Mutating a nanobody against a SnoaL-like protein

The target was a SnoaL-like domain-containing protein from Actinomycetes.

Target sequence: MYHAIIRARVRSLWRRIGTGDYRAAVATAAPDLRFRFAGDTPLGAELVGRDGFEEWFRALYQRFPGIRLTAREVLVRGWPWRTTVVVRLDVAATLADGTPYRNEAVQWITLRWGRMTADEVLEDTKALDEACRRQDAAVAAATA

Starting nanobody, numbered sequentially along the chain: EVQLVESGGGLVQAGGSLRLSCVASGITIEDDYMAWYRQPPGNERDWVATISKYFIRYADSVKGRFTVSRDNAKNTLYLQMNSLEPEDTATYYCWDNANLIWGQGTLVTVSS

The two are predicted to dock like this:
Amino acid sequence: MYHAIIRARVRSLWRRIGTGDYRAAVATAAPDLRFRFAGDTPLGAELVGRDGFEEWFRALYQRFPGIRLTAREVLVRGWPWRTTVVVRLDVAATLADGTPYRNEAVQWITLRWGRMTADEVLEDTKALDEACRRQDAAVAAATA
Amino acid sequence: EVQLVESGGGLVQAGGSLRLSCVASGITIEDDYMAWYRQPPGNERDWVATISKYFIRYADSVKGRFTVSRDNAKNTLYLQMNSLEPEDTATYYCWDNANLIWGQGTLVTVSS
């Protein structure tokens, strides 16, 4: 019962985020959320706090307008006082130069009493870095 | 008109230091998610460092040698570059994510 409820809520959250409503993710964050986005890339992050998490998400959508994030699989373990959630995500965008970007990510979440206290994301960092370079270059050319 | 103007580039010997400036006009950059990039001759632009209101991050190749900062009173973003190596030779650009604009670039040449 509990795990199925959490899976359903996580899938519902990702459907909202997938339409650009990233504030829904911020609403689940604890004030002391530890957030890490892995990689030696422009989107890499390691921070504490809800406000920095919101800023990171805003920057993501500003860099990649129309980016789609789709939850493919959600695994849930534990109890309400400490729940582990693992999400497999598909990532897709059309870059400003018209070319496609695709990636796969794994999100490792800790929930405590319904609030996200930790969020760690791993993905193909080479693909991300190349996409960031192409996107930033295309935006620079368009604004010149 | 909104623009970012980099300065402070030049020729420096390996092991030396430079401080780059990025002055914004037409916008206020306080708290903006901003970054430094560099473009080595004949190569693509590489990310160097990010600064936001909440965190600072550096590319592994510059960590420990470069420091990003900003002076809100002067509406200026800085990049302090220490222990420079010939591989750091590039045109350096600042980027403001909130306004989606680049500066014109400033050339840094590090001689051996």
């Amino acid at each position: 019962m509990y795990h199925a409820i959490i899976r359903a809520r996580v899938r519902s959250l990702w459907r909202r985020i997938g339409t650009g409503d990233y504030r829904a993710a911020v609403a689940t964050a604890a004030p002391d959320l530890r957030f890490r986005f892995a990689g030696d890339t422009p989107l890499g992050a390691e921070l504490v706090g809800r406000d920095g998490f919101e800023e990171w998400f805003r920057a993501l959508y500003q860099r990649f307008p129309g980016i789609r994030l789709t939850a493919r699989e959600v695994l849930v373990r534990g109890w309400p006082w400490r729940t582990t959630v693992v999400v497999r995500l598909d990532v897709a965008a059309t870059l400003a130069d018209g070319t496609p970007y695709r990636n796969e990510a794994v999100q490792w979440i800790t929930l405590r009493w319904g609030r996200m206290t930790a969020d760690e994301v791993l993905e193909d960092t080479k693909a991300l870095d190349e996409a960031c370079r192409r996107q930033d270059a295309a935006v620079a050319a368009a604004t010149a | 008109e909104v623009q970012l103007v980099e300065s402070g580039g030049g020729l420096v010997q390996a092991g030396g230091s430079l401080r780059l400036s990025c002055v914004a006009s037409g916008i206020t950059i306080e708290d903006d998610y901003m970054a430094w990039y560099r473009q080595p001759p004949g190569n693509e632009r590489d990310w160097v460092a990010t600064i936001s209101k909440y965190f600072i991050r550096y590319a592994d190749s510059v960590k420990g040698r470069f420091t990003v900062s900003r002076d809100n009173a002067k509406n200026t973003l800085y990049l302090q570059m220490n222990s420079l190596e010939p591989e750091d030779t590039a045109t350096y650009y600042c980027w403001d994510n909130a306004n989606l604009i680049w500066g014109q670039g400033t050339l840094v040449t590090v001689s051996s």

All structures and binding changes here were computed, not measured.

For S52T, in the binder's CDR2, the model expected binding to fall. S52 had hydrogen-bonded to E55 on a target helix. Threonine keeps the hydroxyl but adds a methyl group, which may have crowded the site. The mutant could not be placed reliably on the target, and the starting design remained the parent sequence.

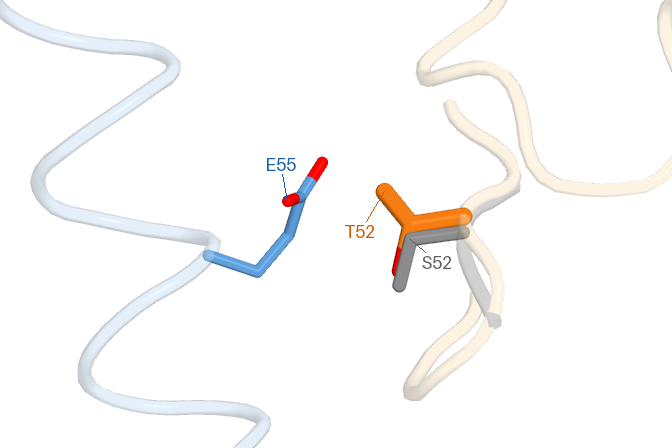
S52T beside target E55, with the old side chain in gray, the new one in orange and the target in blue. The close-ups each come from a single predicted structure, whose polar contacts are dashed; the text counts only contacts that most of the models share.

The T28D mutant was predicted to bind about as strongly as the parent sequence. Neither residue at this CDR1 position made a lasting contact with the target, which probably explains why the added charge mattered little. Binder K53 lost its backbone hydrogen bond to target E55 at no evident cost. The replacement was not kept.

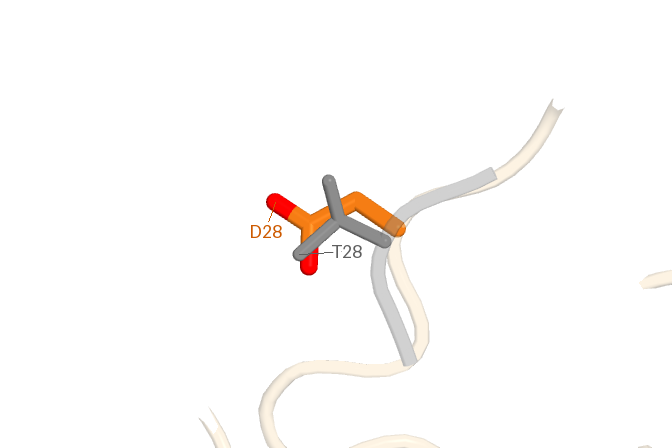
T28D, with no target residue near enough to draw.

With Y54S, in CDR2, the parent sequence was matched in predicted binding. The tyrosine had lain against target D51, G52 and E55. Serine gave up that packing but hydrogen-bonded to E55 through both backbone and side chain, while binder Y33 lost contact with E55. The new bonds may have offset the lost surface. The parent sequence stayed unchanged.

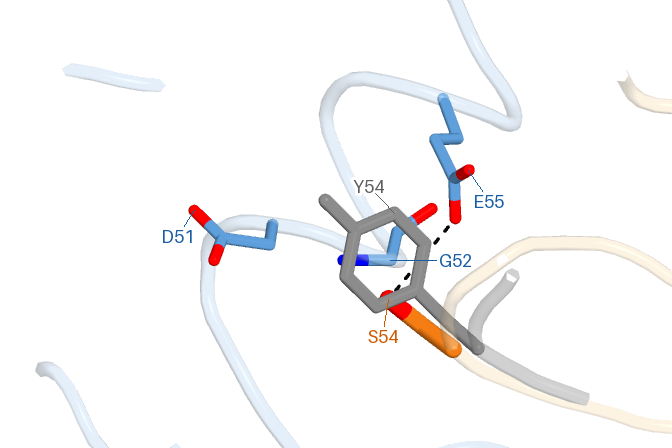
Y54S with target D51, G52 and E55.

For Y54D, the model expected binding to drop sharply. It found no dependable arrangement for the complex, and the mutant was discarded. Aspartate removed the ring and would bring a negative charge close to target D51 and E55, so repulsion was a likely cause.

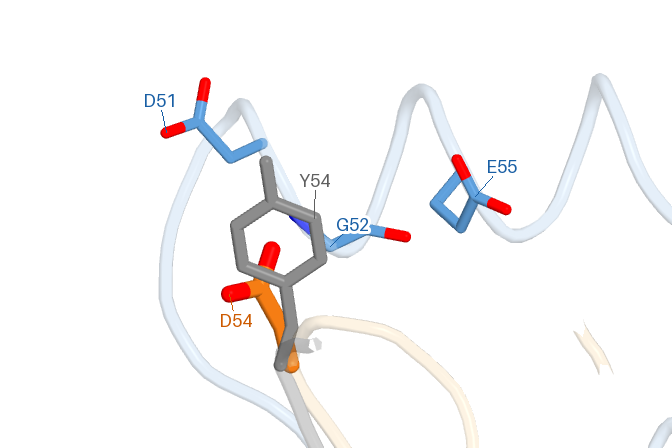
Y54D with target D51, G52 and E55.

The S52K mutant appeared in the prediction to bind far less strongly than the parent sequence, and was dropped. Lysine might seem a natural partner for target E55, but the model could not settle on a bound structure. Together with the threonine result, this suggested that the site had room for little more than serine.

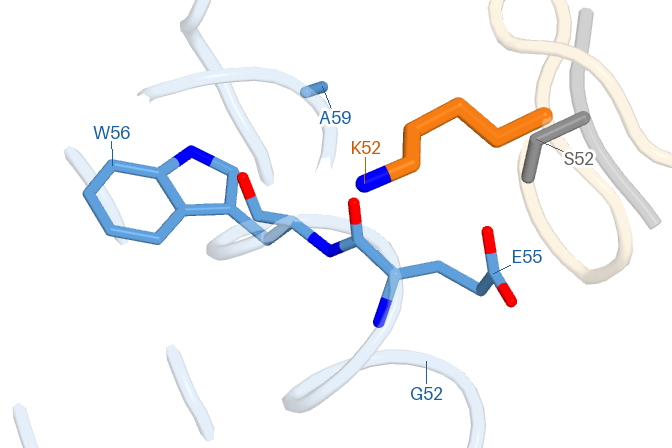
S52K with target G52, E55, W56 and A59.

With L100Y, in CDR3, the parent sequence was outperformed in predicted binding. Leucine had only grazed target Q62, V139 and T143, whereas tyrosine rested against V139. Its broad ring plausibly covered that hydrophobic side chain better. The gain came despite lost contacts between binder K53, W95 and W102 and target E55, V139 and A140, respectively. This mutant became the parent sequence.

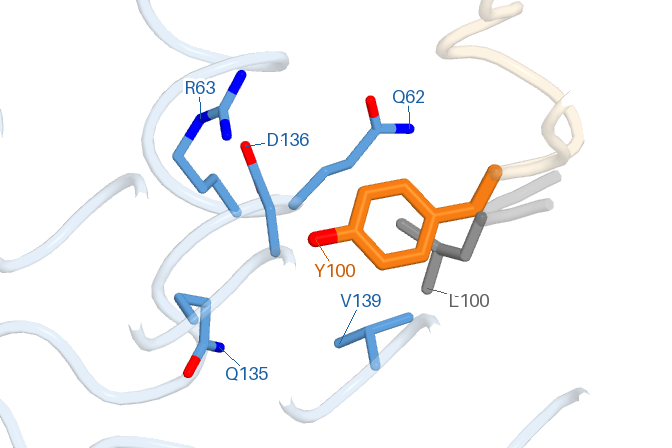
L100Y with target Q62, R63, Q135, D136 and V139.

For S52T, now in the Y100 background, the model expected binding to fall steeply. Again no trustworthy complex emerged to show whether the hydrogen bond to target E55 could survive. The improvement in CDR3 had evidently not made room for a branched residue in CDR2, and serine stayed.

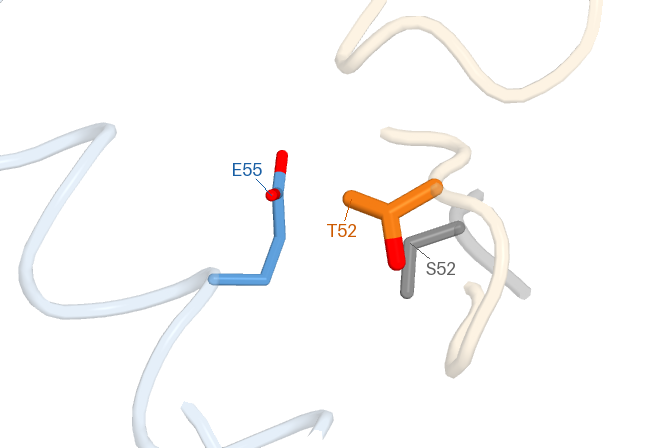
S52T in the Y100 background, beside target E55.

The R57L mutant was predicted to bind much more weakly than the parent sequence. This CDR2 arginine had reached a target loop, hydrogen-bonding to the backbone of G39 and lying along G44 and A45. Leucine is shorter and uncharged, with no side-chain donor for backbone carbonyls, so it probably suited this polar surface poorly. Its docking was uncertain, and it was set aside.

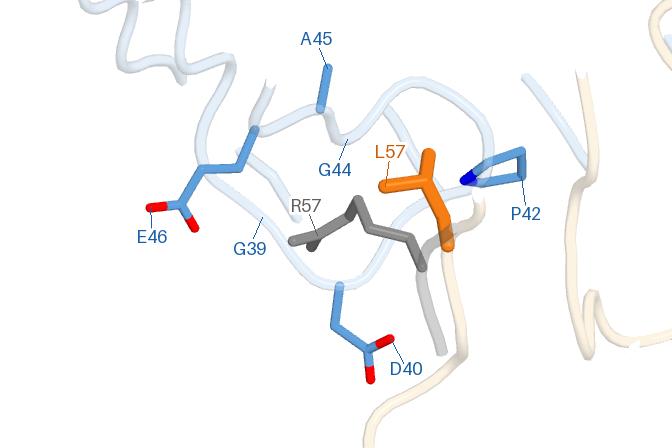
R57L with target G39, D40, P42, G44, A45 and E46.

With Y33R/S52T, the parent sequence remained by far the better predicted binder. Y33, in CDR1, had packed against target E55 and A59, next to the bond between binder S52 and target E55. The double mutant had no reliable placement. Since S52T alone had already been very damaging, the result said little about arginine at position 33.

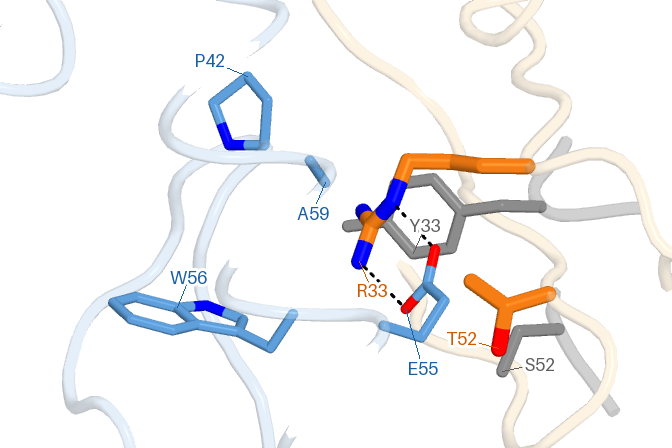
Y33R/S52T with target P42, E55, W56 and A59.

For Y33W, the model expected binding to rise. Tryptophan preserved the packing on target E55 and A59 and extended it to W56. The larger ring system probably covered more of this helix face, where the small alanine leaves room for a bulky partner. The new parent sequence carried Y33W/L100Y.

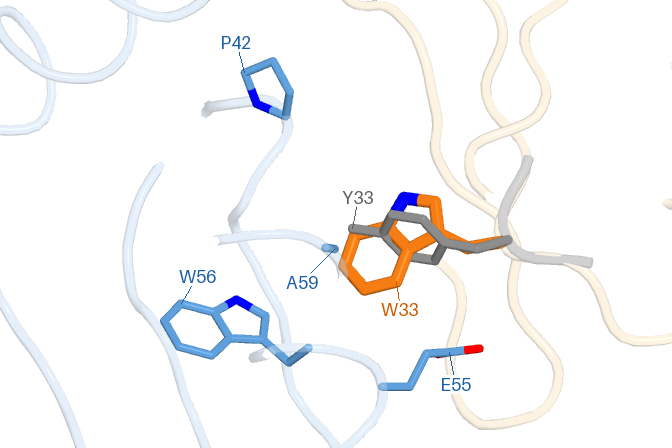
Y33W with target P42, E55, W56 and A59.

The Y54N mutant came out far weaker than the parent sequence in predicted binding, and was not retained. Asparagine still touched target D51 and G52 and hydrogen-bonded to E55. Binder F55 lost its packing on target A45, but binder K53, R57 and N97 gained contacts with target E55, T41 and Q62, respectively. These contacts did not explain so large a loss, especially as serine had been tolerated here in the starting design.

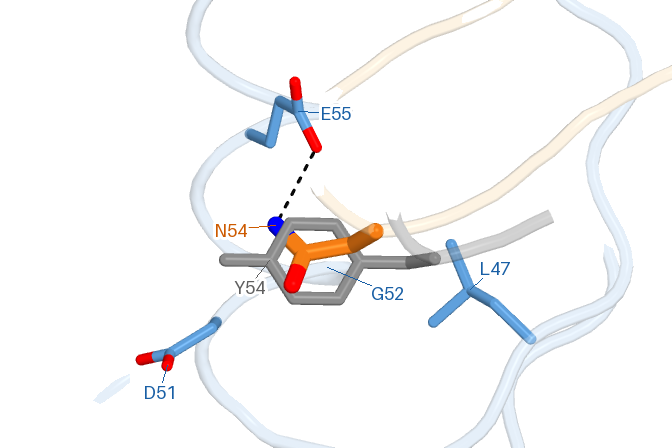
Y54N with target L47, D51, G52 and E55.

With W33D/Y100L, the parent sequence was left far ahead in predicted binding. The pair removed the rings that had met target E55, W56 and A59 on one helix and V139 on another, and no convincing complex was found. Aspartate may also have repelled target E55, but the loss could not be apportioned between the replacements. Neither was kept.

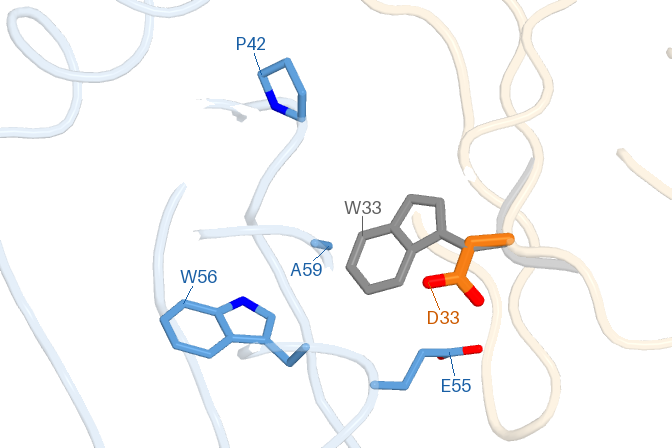
W33D, from the double mutant laid onto the parent sequence's pose, with target P42, E55, W56 and A59.

For K53L/Y100Q, the model expected a large fall in binding. Binder position 53, in CDR2, only brushed target E55 as either lysine or leucine. Glutamine at 100 lost the packing on target V139 and merely skimmed Q62, R63, V139 and T143. Binder W95 regained V139, and binder W102 gained contacts with target D136 and A140, without rescuing the mutant. Loss of the ring was a plausible cause, though K53L was never tested alone. The parent sequence stood.

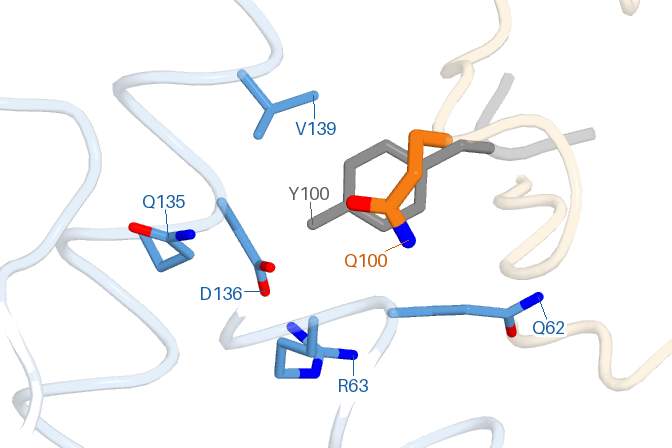
Y100Q with target Q62, R63, Q135, D136 and V139.

The W33N mutant was predicted to bind far less strongly than the parent sequence, and was discarded. The model could not position it with confidence. Asparagine is neutral and came alone, so losing the large ring over target E55, W56 and A59 seemed sufficient to do the damage, even without an added negative charge.

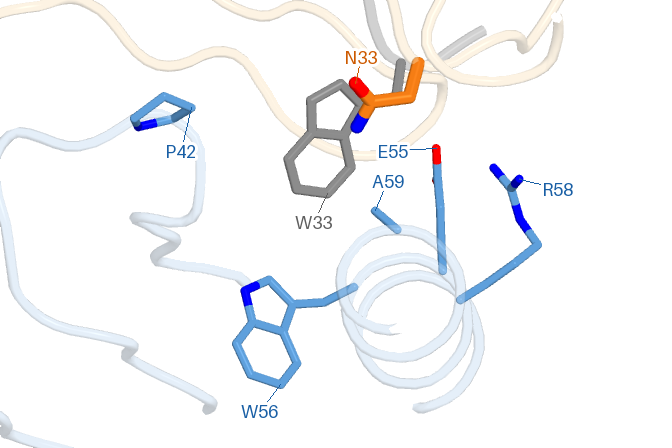
W33N with target P42, E55, W56, R58 and A59.

With R57K/N97L, the parent sequence was surpassed in predicted binding. Lysine stayed against target G44 but lost arginine's contact with A45 and its hydrogen bond to G39. That bond was thus dispensable here, and length or positive charge may have been what leucine lacked at 57. In CDR3, L97 kept asparagine's packing on target A59 and exchanged a hydrogen bond to Q62 for packing, perhaps a better fit to the nonpolar part of that side chain. Binder Y100 also took over packing on target D136 from binder W102. Neither replacement could be credited separately, and both entered the parent sequence.

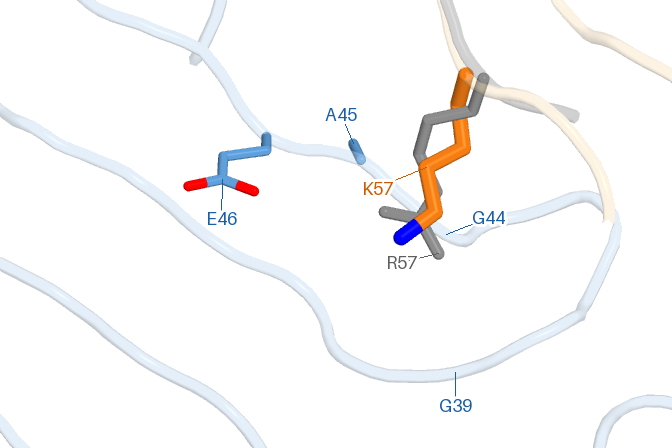
R57K with target G39, G44, A45 and E46.

For Y54D, in this updated background, the model again expected binding to fall sharply. As before, it gave no credible bound structure. The gains elsewhere apparently could not offset exchanging the ring for a carboxylate beside target D51 and E55, so tyrosine was retained.

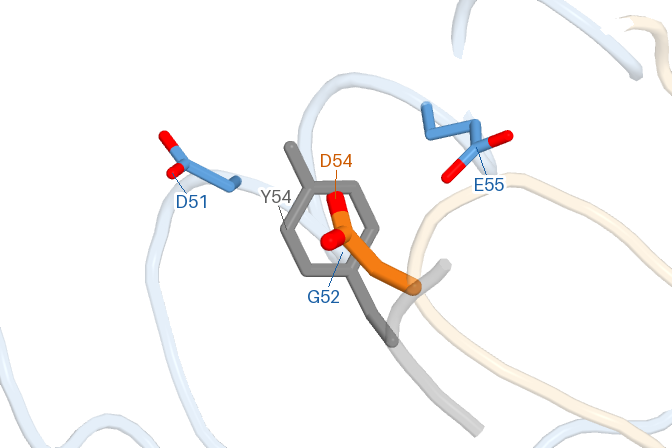
Y54D in the updated background, with target D51, G52 and E55.

The best design overall was Y33W/R57K/N97L/L100Y, which had a confidently modelled interface and was predicted to bind far better than the starting nanobody.

Final sequence: EVQLVESGGGLVQAGGSLRLSCVASGITIEDDWMAWYRQPPGNERDWVATISKYFIKYADSVKGRFTVSRDNAKNTLYLQMNSLEPEDTATYYCWDLANYIWGQGTLVTVSS

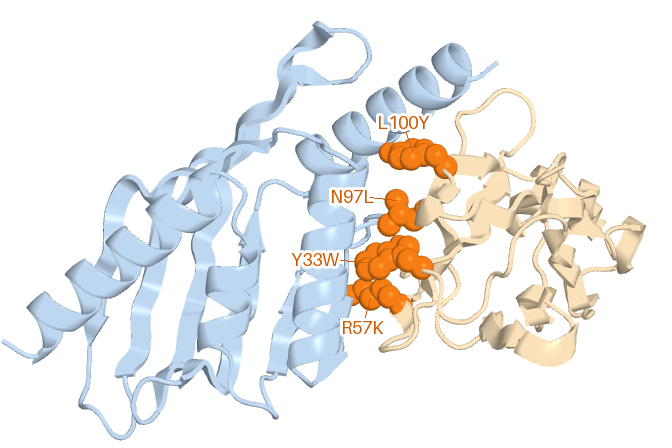
The final complex, with the target in pale blue, the binder in pale orange and the side chains that differ from the start as orange spheres.

The predictions favored broad side chains against the target's helices: binder W33 over target E55, W56 and A59, and binder Y100 against target R63, D136 and V139. At the acidic patch around target E55, they favored a small serine at binder 52 and accepted tyrosine at 54, or serine in the one background tested. A long, basic residue at binder 57 suited the target loop at G44, and lysine there did well together with binder L97 on target A59 and Q62.

Other modelled contacts were never varied, so their importance remained untested. Binder F55 met target A45 and L47, binder W95 met target R63, binder W47 and D60 lay on the target's D40 loop, and binder E44 and D46 formed salt bridges with target R133.

The predictions argued against enlarging binder 52, placing aspartate or asparagine at 54, putting leucine at 57, or giving up the aromatic rings at 33 and 100.